Scientist: The target is the bacterial ribonuclease VapC: MKYLLDTNVLVDYLRKNVRINEDVLESGAGISILTQGELYYGAFKSKAPEVNLVLIDDMISEYGFPVIDIDDKAVLEYARVKANLEEKGKRLEDLDLLIAASALSIKLTLVTRNVKHFERIKGLKLLRV

The starting nanobody, numbered sequentially along its chain, is: QVQLVESGGGLVQAGGSLRLSCAASGSTDGLQVTGWYRQAPGKERELVAAILRDGSTTYYADSVKGRFTISRDNAKNTVYLQMNSLKPEDTAVYYCAAMQPLSTYDYWGQGTQVTVSS

This is the structural model for those sequences.
Amino acid sequence: MKYLLDTNVLVDYLRKNVRINEDVLESGAGISILTQGELYYGAFKSKAPEVNLVLIDDMISEYGFPVIDIDDKAVLEYARVKANLEEKGKRLEDLDLLIAASALSIKLTLVTRNVKHFERIKGLKLLRV
Amino acid sequence: QVQLVESGGGLVQAGGSLRLSCAASGSTDGLQVTGWYRQAPGKERELVAAILRDGSTTYYADSVKGRFTISRDNAKNTVYLQMNSLKPEDTAVYYCAAMQPLSTYDYWGQGTQVTVSS
Repeated sequence: MKYLLDTNVLVDYLRKNVRINEDVLESGAGISILTQGELYYGAFKSKAPEVNLVLIDDMISEYGFPVIDIDDKAVLEYARVKANLEEKGKRLEDLDLLIAASALSIKLTLVTRNVKHFERIKGLKLLRV
Repeated sequence: QVQLVESGGGLVQAGGSLRLSCAASGSTDGLQVTGWYRQAPGKERELVAAILRDGSTTYYADSVKGRFTISRDNAKNTVYLQMNSLKPEDTAVYYCAAMQPLSTYDYWGQGTQVTVSS
């Protein structure tokens, strides 16, 4: 597995029915448990929560995305990155930091529309979409 | 811009059937979810049934399972709600709604009255 898919990539797929890049899928792609949580939050904010929950689960099942838990290695990376950014007067929201830390902890490339948002994190590999 | 027009409502005796239609016009690209909602007087609007554009996934509220069937004809941009074994508690204004997934914005029809007499 080489890639971790960001929430916005998955939202774009669901909304536009745009296929995820086949090279990314072939190389192995997963999602963070926190990304799954963000998608569910979006479903509960929508006008049709029940249907959107089914859509999310169907997408995860159809592609067979591994859902990656937050473990002690990810939490350690999160703490290190957060402290480094704050020393430099920079901030990211904790969910973004934890997702980035998960990718760092297991050396995954984060697939995102928002490269400028994540590029301040040293060592994090990014693939723009 | 999308317009949704419901039809097929009316008065029917308990145990009867009605078929509602929701015809969509305008740019329908990205409308992956279409649903039927209903609102009875003094109650909140509730989702009754929904269907994906490709027809692969359907949802039904527990109160209508086995009695109502949602379907779609993509050549006509029309979604149908077949309502069988109608009960007085099915009396409501029925609304068609279409949306992109995970959207807080959606398109709504004007509604059609369904009245089920005992």

All structures and binding outcomes here are computed predictions, not measurements.

The first round changes the binder's Gln100 to Glu, Pro101 to Ile and Leu102 to Phe, all in CDR3. On the target, Gln100 touches Arg15, Pro101 touches Leu14, Arg15 and Leu55, and Leu102 meets Gly42, Ala43 and Asn52. Does this weaken or strengthen binding?

Colleague: It strengthens predicted binding, and this becomes the parent sequence. Glu100 forms a salt bridge with target Arg15, while Ile101 keeps proline's contacts. Phe102 additionally reaches target Val11, Leu14, Leu39 and Ile56, so its ring probably fills a hydrophobic pocket between helices, though no substitution can take sole credit.

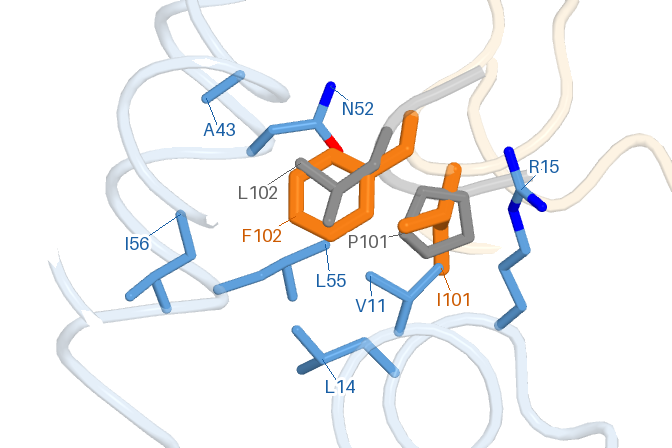
Leu102 to Phe and Pro101 to Ile near target Val11, Leu14, Arg15 and Ile56, with old side chains gray, new ones orange and target residues blue. These views use one predicted model apiece and draw its polar contacts as dashes; the description keeps to bonds found in a majority of the models.

Scientist: Next come Thr57 to Ala, Tyr105 to Leu and Asp106 to Ile. Thr57 rests on target Leu55, and Asp106 on target Lys47, which Tyr105 grazes. Harmful or helpful?

Colleague: Harmful, apparently, so the parent sequence stays. Ile106 keeps its contact, but Ala57 only skims the surface and Leu105 has no lasting partner. Binder Met99 and Glu100 also lose packing, which may outweigh gains elsewhere.

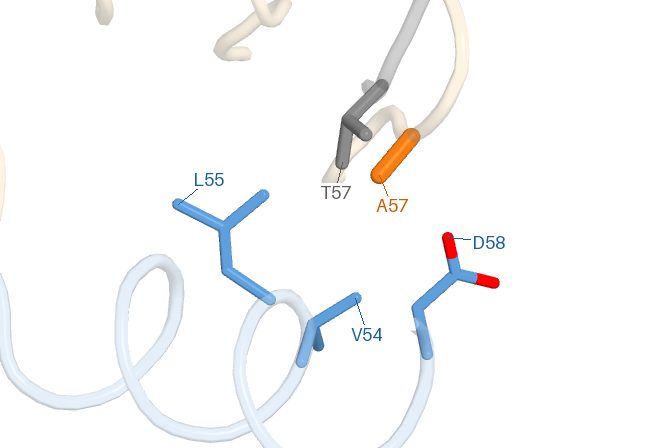
Thr57 to Ala beside target Val54, Leu55 and Asp58.

Scientist: Take Gln32 to Lys, Phe102 to Leu and Ser103 to Asn. Gln32 brushes target Arg15 and Lys16, Phe102 fills the pocket, and Ser103 shares a backbone hydrogen bond with target Lys47. How's binding affected?

Colleague: Very negatively, in the prediction. No reliable binding arrangement emerges, so contacts can't explain it. A less filled pocket and a lysine near two positive charges are both plausible causes.

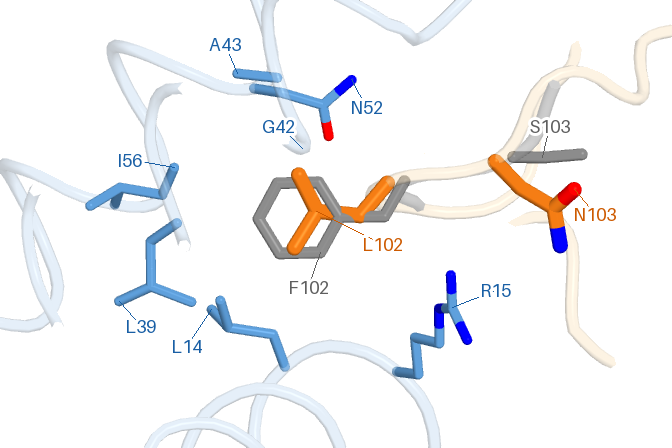
Phe102 to Leu and Ser103 to Asn near target Leu14, Leu39 and Asn52.

Scientist: What about Gln32 to Glu with Met99 to Phe? Gln32 borders that same basic pair, and Met99 lies against target Lys47 and Ala48. Is this expected to enhance or reduce affinity?

Colleague: It's expected to reduce it. Glu32 finds no steady partner, Phe99 keeps only target Ala48, and Glu100 loses its salt bridge to target Arg15. That indirect loss may be the main cost.

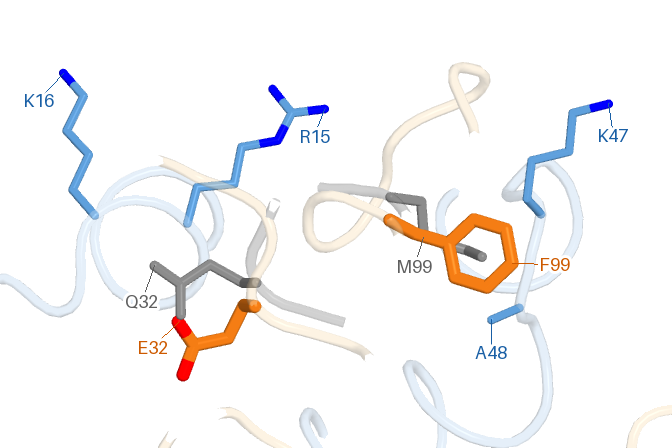
Met99 to Phe and Gln32 to Glu near target Arg15, Lys16, Lys47 and Ala48.

Scientist: Now Met99 to Leu, Ile101 to Val and Tyr105 to Phe. On the target, Met99 touches Lys47 and Ala48, Ile101 touches Leu14, Arg15 and Leu55, and Tyr105 grazes Lys47. Does binding weaken or strengthen?

Colleague: It's predicted to weaken. Val101 and Phe105 keep their predecessors' contacts, but Leu99 hardly reaches target Lys47 and Ala48. The shorter, branched leucine may cover that loop poorly.

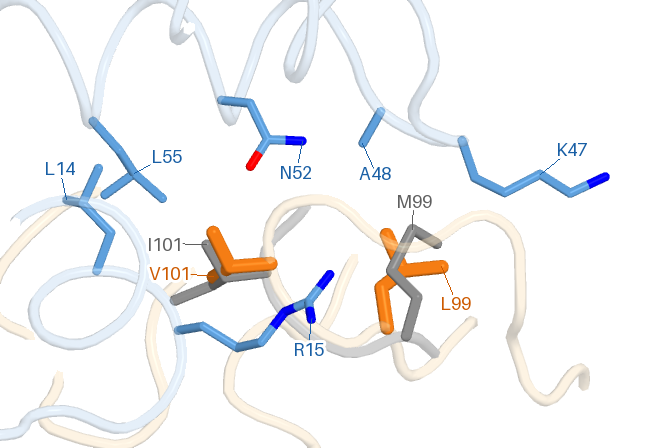
Ile101 to Val and Met99 to Leu near target Leu14, Arg15, Lys47 and Ala48.

Scientist: Then Asp54 to Ser, Phe102 to Leu and Asp106 to Phe. Asp54 just reaches target Lys16, Phe102 occupies the pocket, and Asp106 leans on target Lys47. Is that harmful or helpful?

Colleague: Very harmful, apparently, and the nanobody can't be placed with confidence. Removing the pocket's ring and two negative charges near target lysines could each contribute.

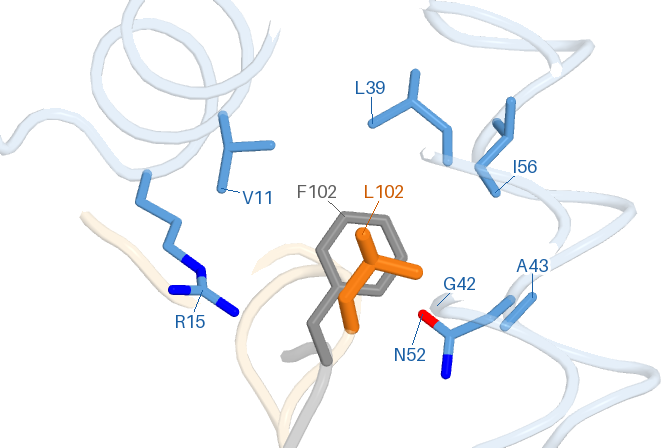
Phe102 to Leu among target Val11, Leu39, Ala43 and Ile56.

Scientist: How's binding affected by Asp54 to Asn, Glu100 to Gln and Ser103 to Arg? On the target, Asp54 skims Lys16, Glu100 pairs with Arg15, and Ser103 bonds to the backbone of Lys47.

Colleague: Very negatively, as modelled, with no dependable complex even though Phe102 remains. All three substitutions make the binder more positive, which probably suits this basic surface badly.

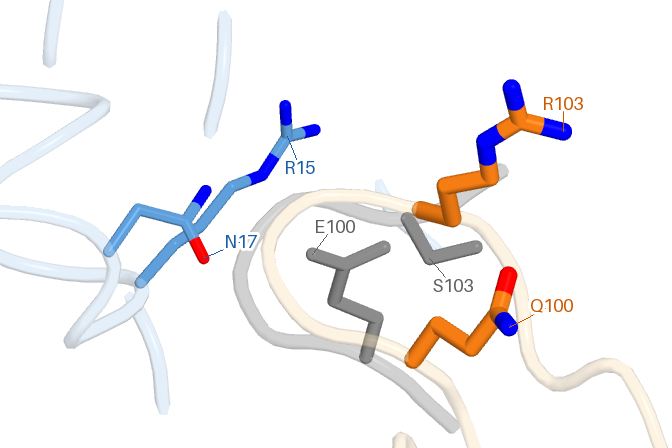
Ser103 to Arg and Glu100 to Gln, overlaid on the earlier design's pose, near target Arg15 and Asn17.

Scientist: Consider Tyr59 to Leu, Ile101 to Tyr and Phe102 to Leu. Tyr59 contacts target Glu50, Ile101 sits against target Leu14, Arg15 and Leu55, and Phe102 is in the pocket. Should we expect enhanced or reduced affinity?

Colleague: Greatly reduced affinity is expected. The placement is too uncertain to read contacts, but tyrosine may crowd position 101 while leucine underfills the pocket.

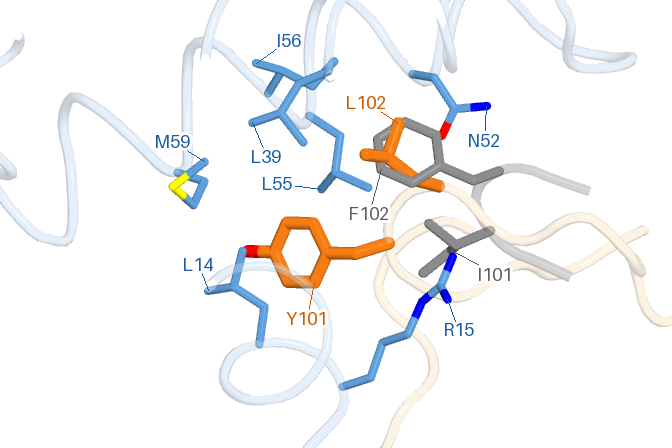
Phe102 to Leu and Ile101 to Tyr near target Leu14, Arg15, Leu39 and Leu55.

Scientist: This round has Met99 to Phe, Ile101 to Pro and Asp106 to Met. Met99 and Asp106 both touch target Lys47, Met99 also meets target Ala48, and Ile101 has those same three neighbors. Does it weaken or strengthen binding?

Colleague: It strengthens computed binding, giving a new parent sequence. Phe99 lies against target Ala48 and Val51, and Met106 against target Lys47. Pro101 gives up target Leu14 but keeps the backbone hydrogen bond to target Arg15. Proline may stiffen the loop while the others supply nonpolar cover. Phe99 also appears in an earlier losing variant, so its neighbors may matter.

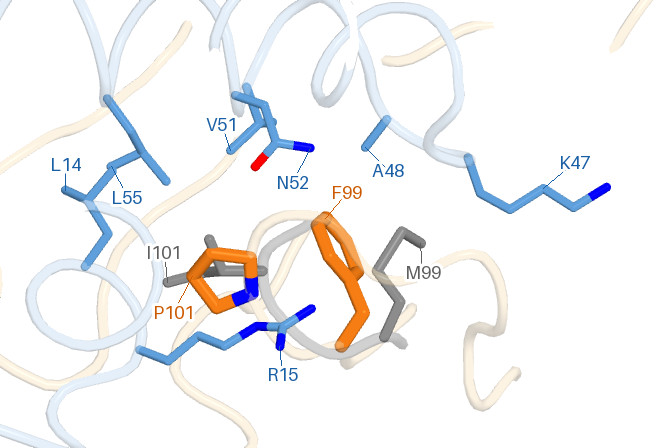
Ile101 to Pro and Met99 to Phe near target Arg15, Ala48, Val51 and Leu55.

Scientist: From there, Asp54 to Ser, Phe102 to Leu and Met106 to His. Asp54 grazes target Lys16, Phe102 holds the pocket, and Met106 touches target Lys47. Harmful or helpful?

Colleague: Harmful, apparently. Ser54 has no stable contact, and His106 still meets target Lys47. Leu102 keeps the backbone hydrogen bond to target Asn52 but loses target Leu14, Leu39 and Ile56, supporting the idea that leucine is too small here.

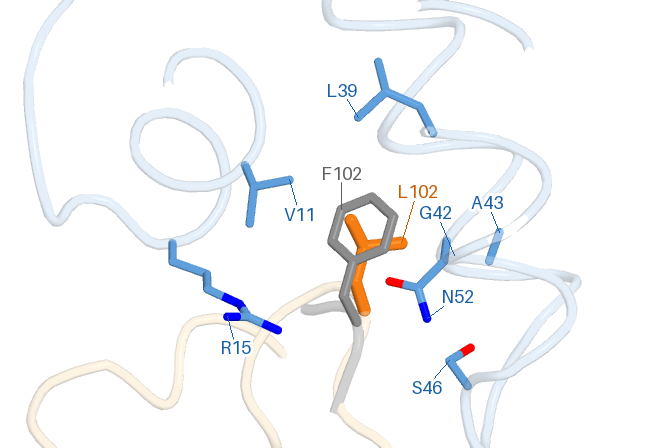
Phe102 to Leu beside target Val11, Gly42, Ala43 and Asn52.

Scientist: Next are Tyr59 to Trp, Pro101 to Asp and Tyr105 to Phe. On the target, Tyr59 meets Glu50, Pro101 meets Arg15 and Leu55, and Tyr105 brushes Lys47. How's binding affected?

Colleague: Very negatively, by prediction, with no trustworthy arrangement to inspect. Despite the nearby arginine, aspartate may pay heavily for putting a charge against target Leu55. Tryptophan's bulk could also interfere.

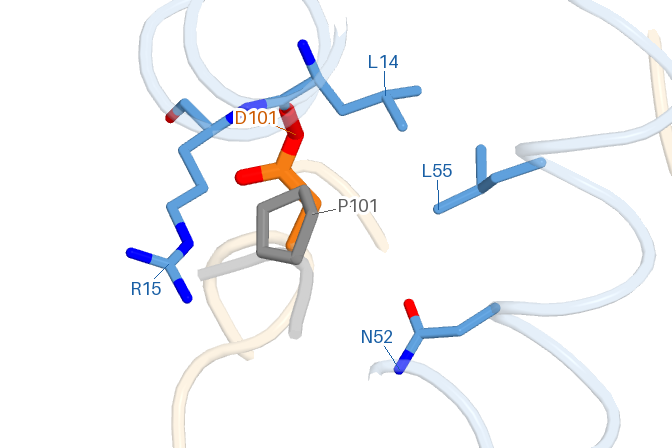
Pro101 to Asp near target Leu14, Arg15, Asn52 and Leu55.

Scientist: And Tyr59 to Ala, Ser103 to Gly and Thr104 to Ser? On the target, Tyr59 touches Glu50, Ser103 bonds to the Lys47 backbone, and Thr104 skims Lys45 and Lys47. Is the set expected to be affinity-enhancing or affinity-reducing?

Colleague: It's expected to be neither, and the parent sequence stays. Ala59 contacts target Val54, while Gly103 and Ser104 only brush the surface, without that backbone bond. New packing by binder Leu47 and Ala50 on target Val51, and Thr57 on target Asp58, may compensate.

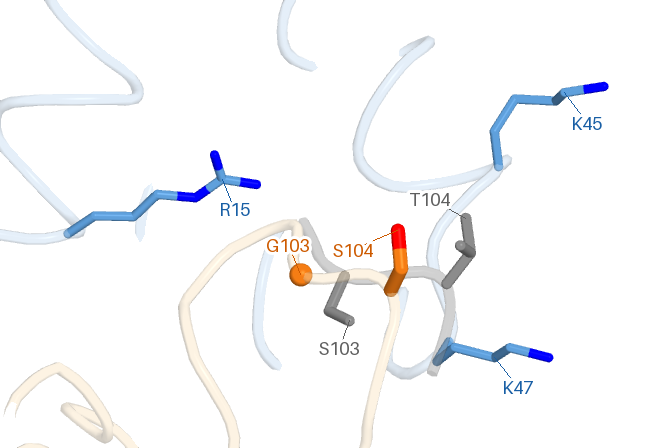
Ser103 to Gly and Thr104 to Ser near target Arg15, Lys45 and Lys47.

Scientist: Now Gln32 to Glu in CDR1 and Leu52 to Thr in CDR2. In this parent sequence, Gln32 rests on target Lys16 and Leu52 on target Leu55. Does the pair weaken or strengthen binding?

Colleague: It strengthens modelled binding, and both are carried forward. Glu32 stays against target Lys16, Thr52 only grazes target Leu55, and binder Ala50 gains contact with target Val51. Charge attraction may help, though no salt bridge appears at Glu32. In its earlier, losing round Glu32 lacks a steady partner, so any benefit probably depends on positioning.

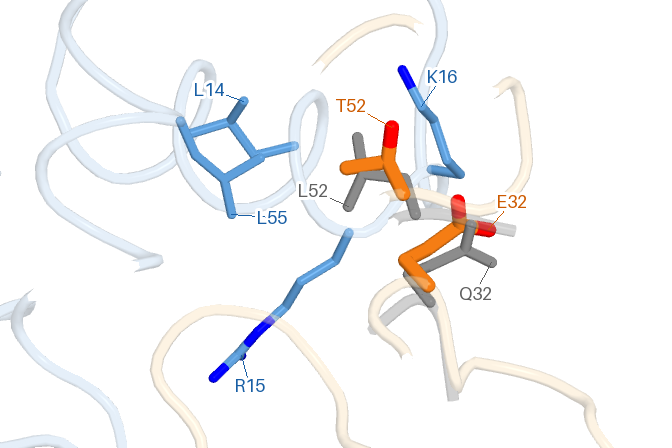
Gln32 to Glu and Leu52 to Thr near target Arg15, Lys16 and Leu55.

Scientist: Then Ala50 to Met, Pro101 to Asp and Phe102 to Val. Ala50 touches target Val51, Pro101 touches target Arg15 and Leu55, and Phe102 fills the pocket. Is this harmful or helpful?

Colleague: Very harmful, apparently. Without a credible complex, I can only infer that valine underfills the pocket, aspartate again puts charge by a nonpolar patch, or methionine crowds a close contact.

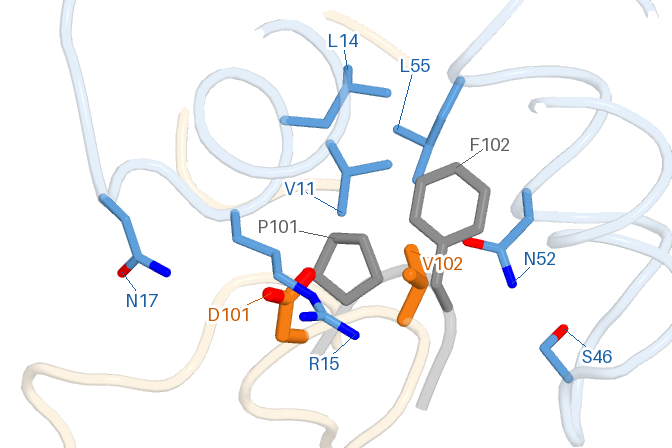
Phe102 to Val and Pro101 to Asp, overlaid on the earlier design's pose, near target Val11, Leu14, Arg15 and Leu55.

Scientist: How's binding affected by Ser56 to Asn, Phe102 to Leu and Ser103 to Tyr? Ser56 lightly touches target Asp58, Phe102 sits in the pocket, and Ser103 has its backbone bond to target Lys47.

Colleague: Very negatively, as computed. Asn56 has no lasting contact, Leu102 misses target Val11, Leu39 and Ile56, and Tyr103 loses the backbone bond. Binder Glu100 and Met106 also lose packing, suggesting that much of CDR3 sits less snugly.

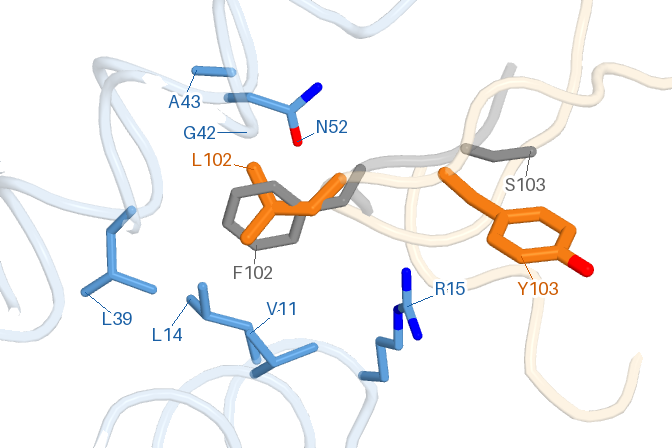
Phe102 to Leu and Ser103 to Tyr near target Val11, Leu14, Leu39 and Asn52.

Scientist: Take Thr57 to His with Tyr59 to Gly. Thr57 lies on target Val54 and Leu55 and hydrogen-bonds to target Asp58, while Tyr59 touches target Glu50. Is affinity expected to rise or fall?

Colleague: It's expected to fall sharply. His57 keeps the hydrogen bond and packs against target Val54 and Asp58, but leaves target Leu55. Gly59 makes no steady contact. Since alanine at 59 is tolerated in another combination, the missing ring seems an incomplete explanation. Glycine's flexibility or histidine's bulk may matter.

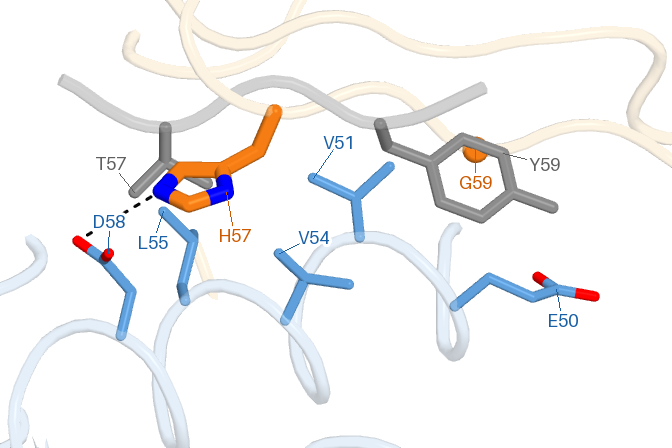
Thr57 to His and Tyr59 to Gly near target Glu50, Val54, Leu55 and Asp58.

Scientist: What of Thr57 to Ser and Thr104 to Ala? Thr57 has those same contacts, and Thr104 skims target Lys45, Ser46 and Lys47. Does binding weaken or strengthen?

Colleague: Neither; predicted binding is about steady, and the parent sequence stays. Ser57 loses the packing but keeps the hydrogen bond to target Asp58, and Ala104 brushes target Lys47. A small hydroxyl side chain may suffice at 57.

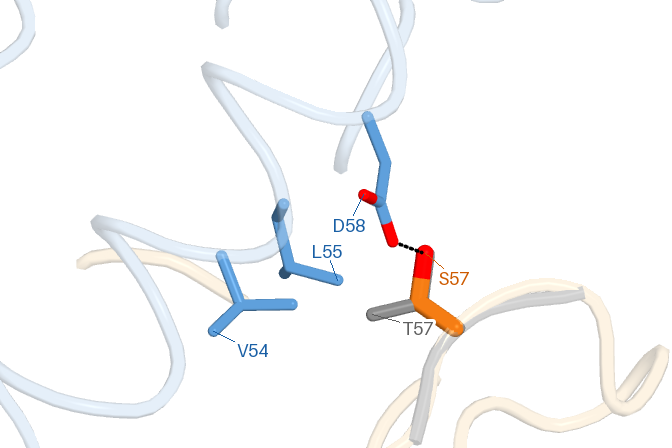
Thr57 to Ser beside target Val54, Leu55 and Asp58.

Scientist: Which design comes out best overall?

Colleague: The one from round thirteen, predicted to bind far better than the start, with a confidently modelled interface. It carries Gln32 to Glu, Leu52 to Thr, Met99 to Phe, Gln100 to Glu, Leu102 to Phe and Asp106 to Met.

Its sequence is: QVQLVESGGGLVQAGGSLRLSCAASGSTDGLEVTGWYRQAPGKERELVAAITRDGSTTYYADSVKGRFTISRDNAKNTVYLQMNSLKPEDTAVYYCAAFEPFSTYMYWGQGTQVTVSS

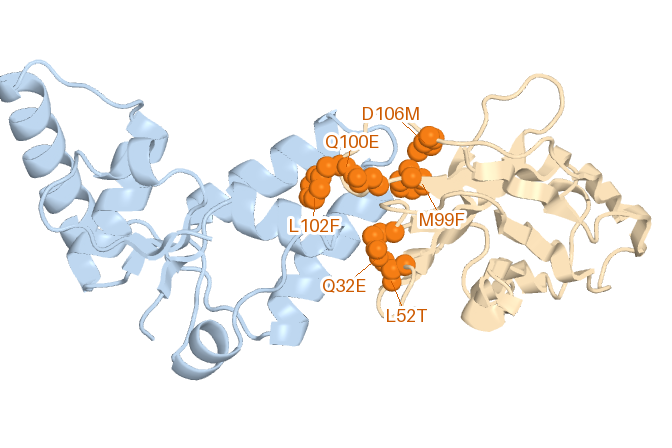
The whole final complex, with the target pale blue, the binder pale orange and side chains that differ from the start as orange spheres.

Scientist: So what does this target want from a binder?

Colleague: The substitutions all come in groups, so individual preferences are inferences. The predictions most consistently favor Phe102 in the hydrophobic pocket, flanked by backbone hydrogen bonds from binder 101 and 103 to target Arg15 and Lys47. They favor proline or isoleucine at 101, a small residue at 103, and glutamates at 100 and 32 facing target Arg15 and Lys16. Around those, they favor nonpolar Phe99 and Met106 over the target's Lys47 and Ala48 loop, binder Val33 and Ala50 against target Val51, and threonine or serine at 57 bonding to target Asp58.

They disfavor binders that shrink Phe102, put aspartate or tyrosine at 101, enlarge Ser103, pair His57 with Gly59, or bring more positive charge toward the target's basic residues.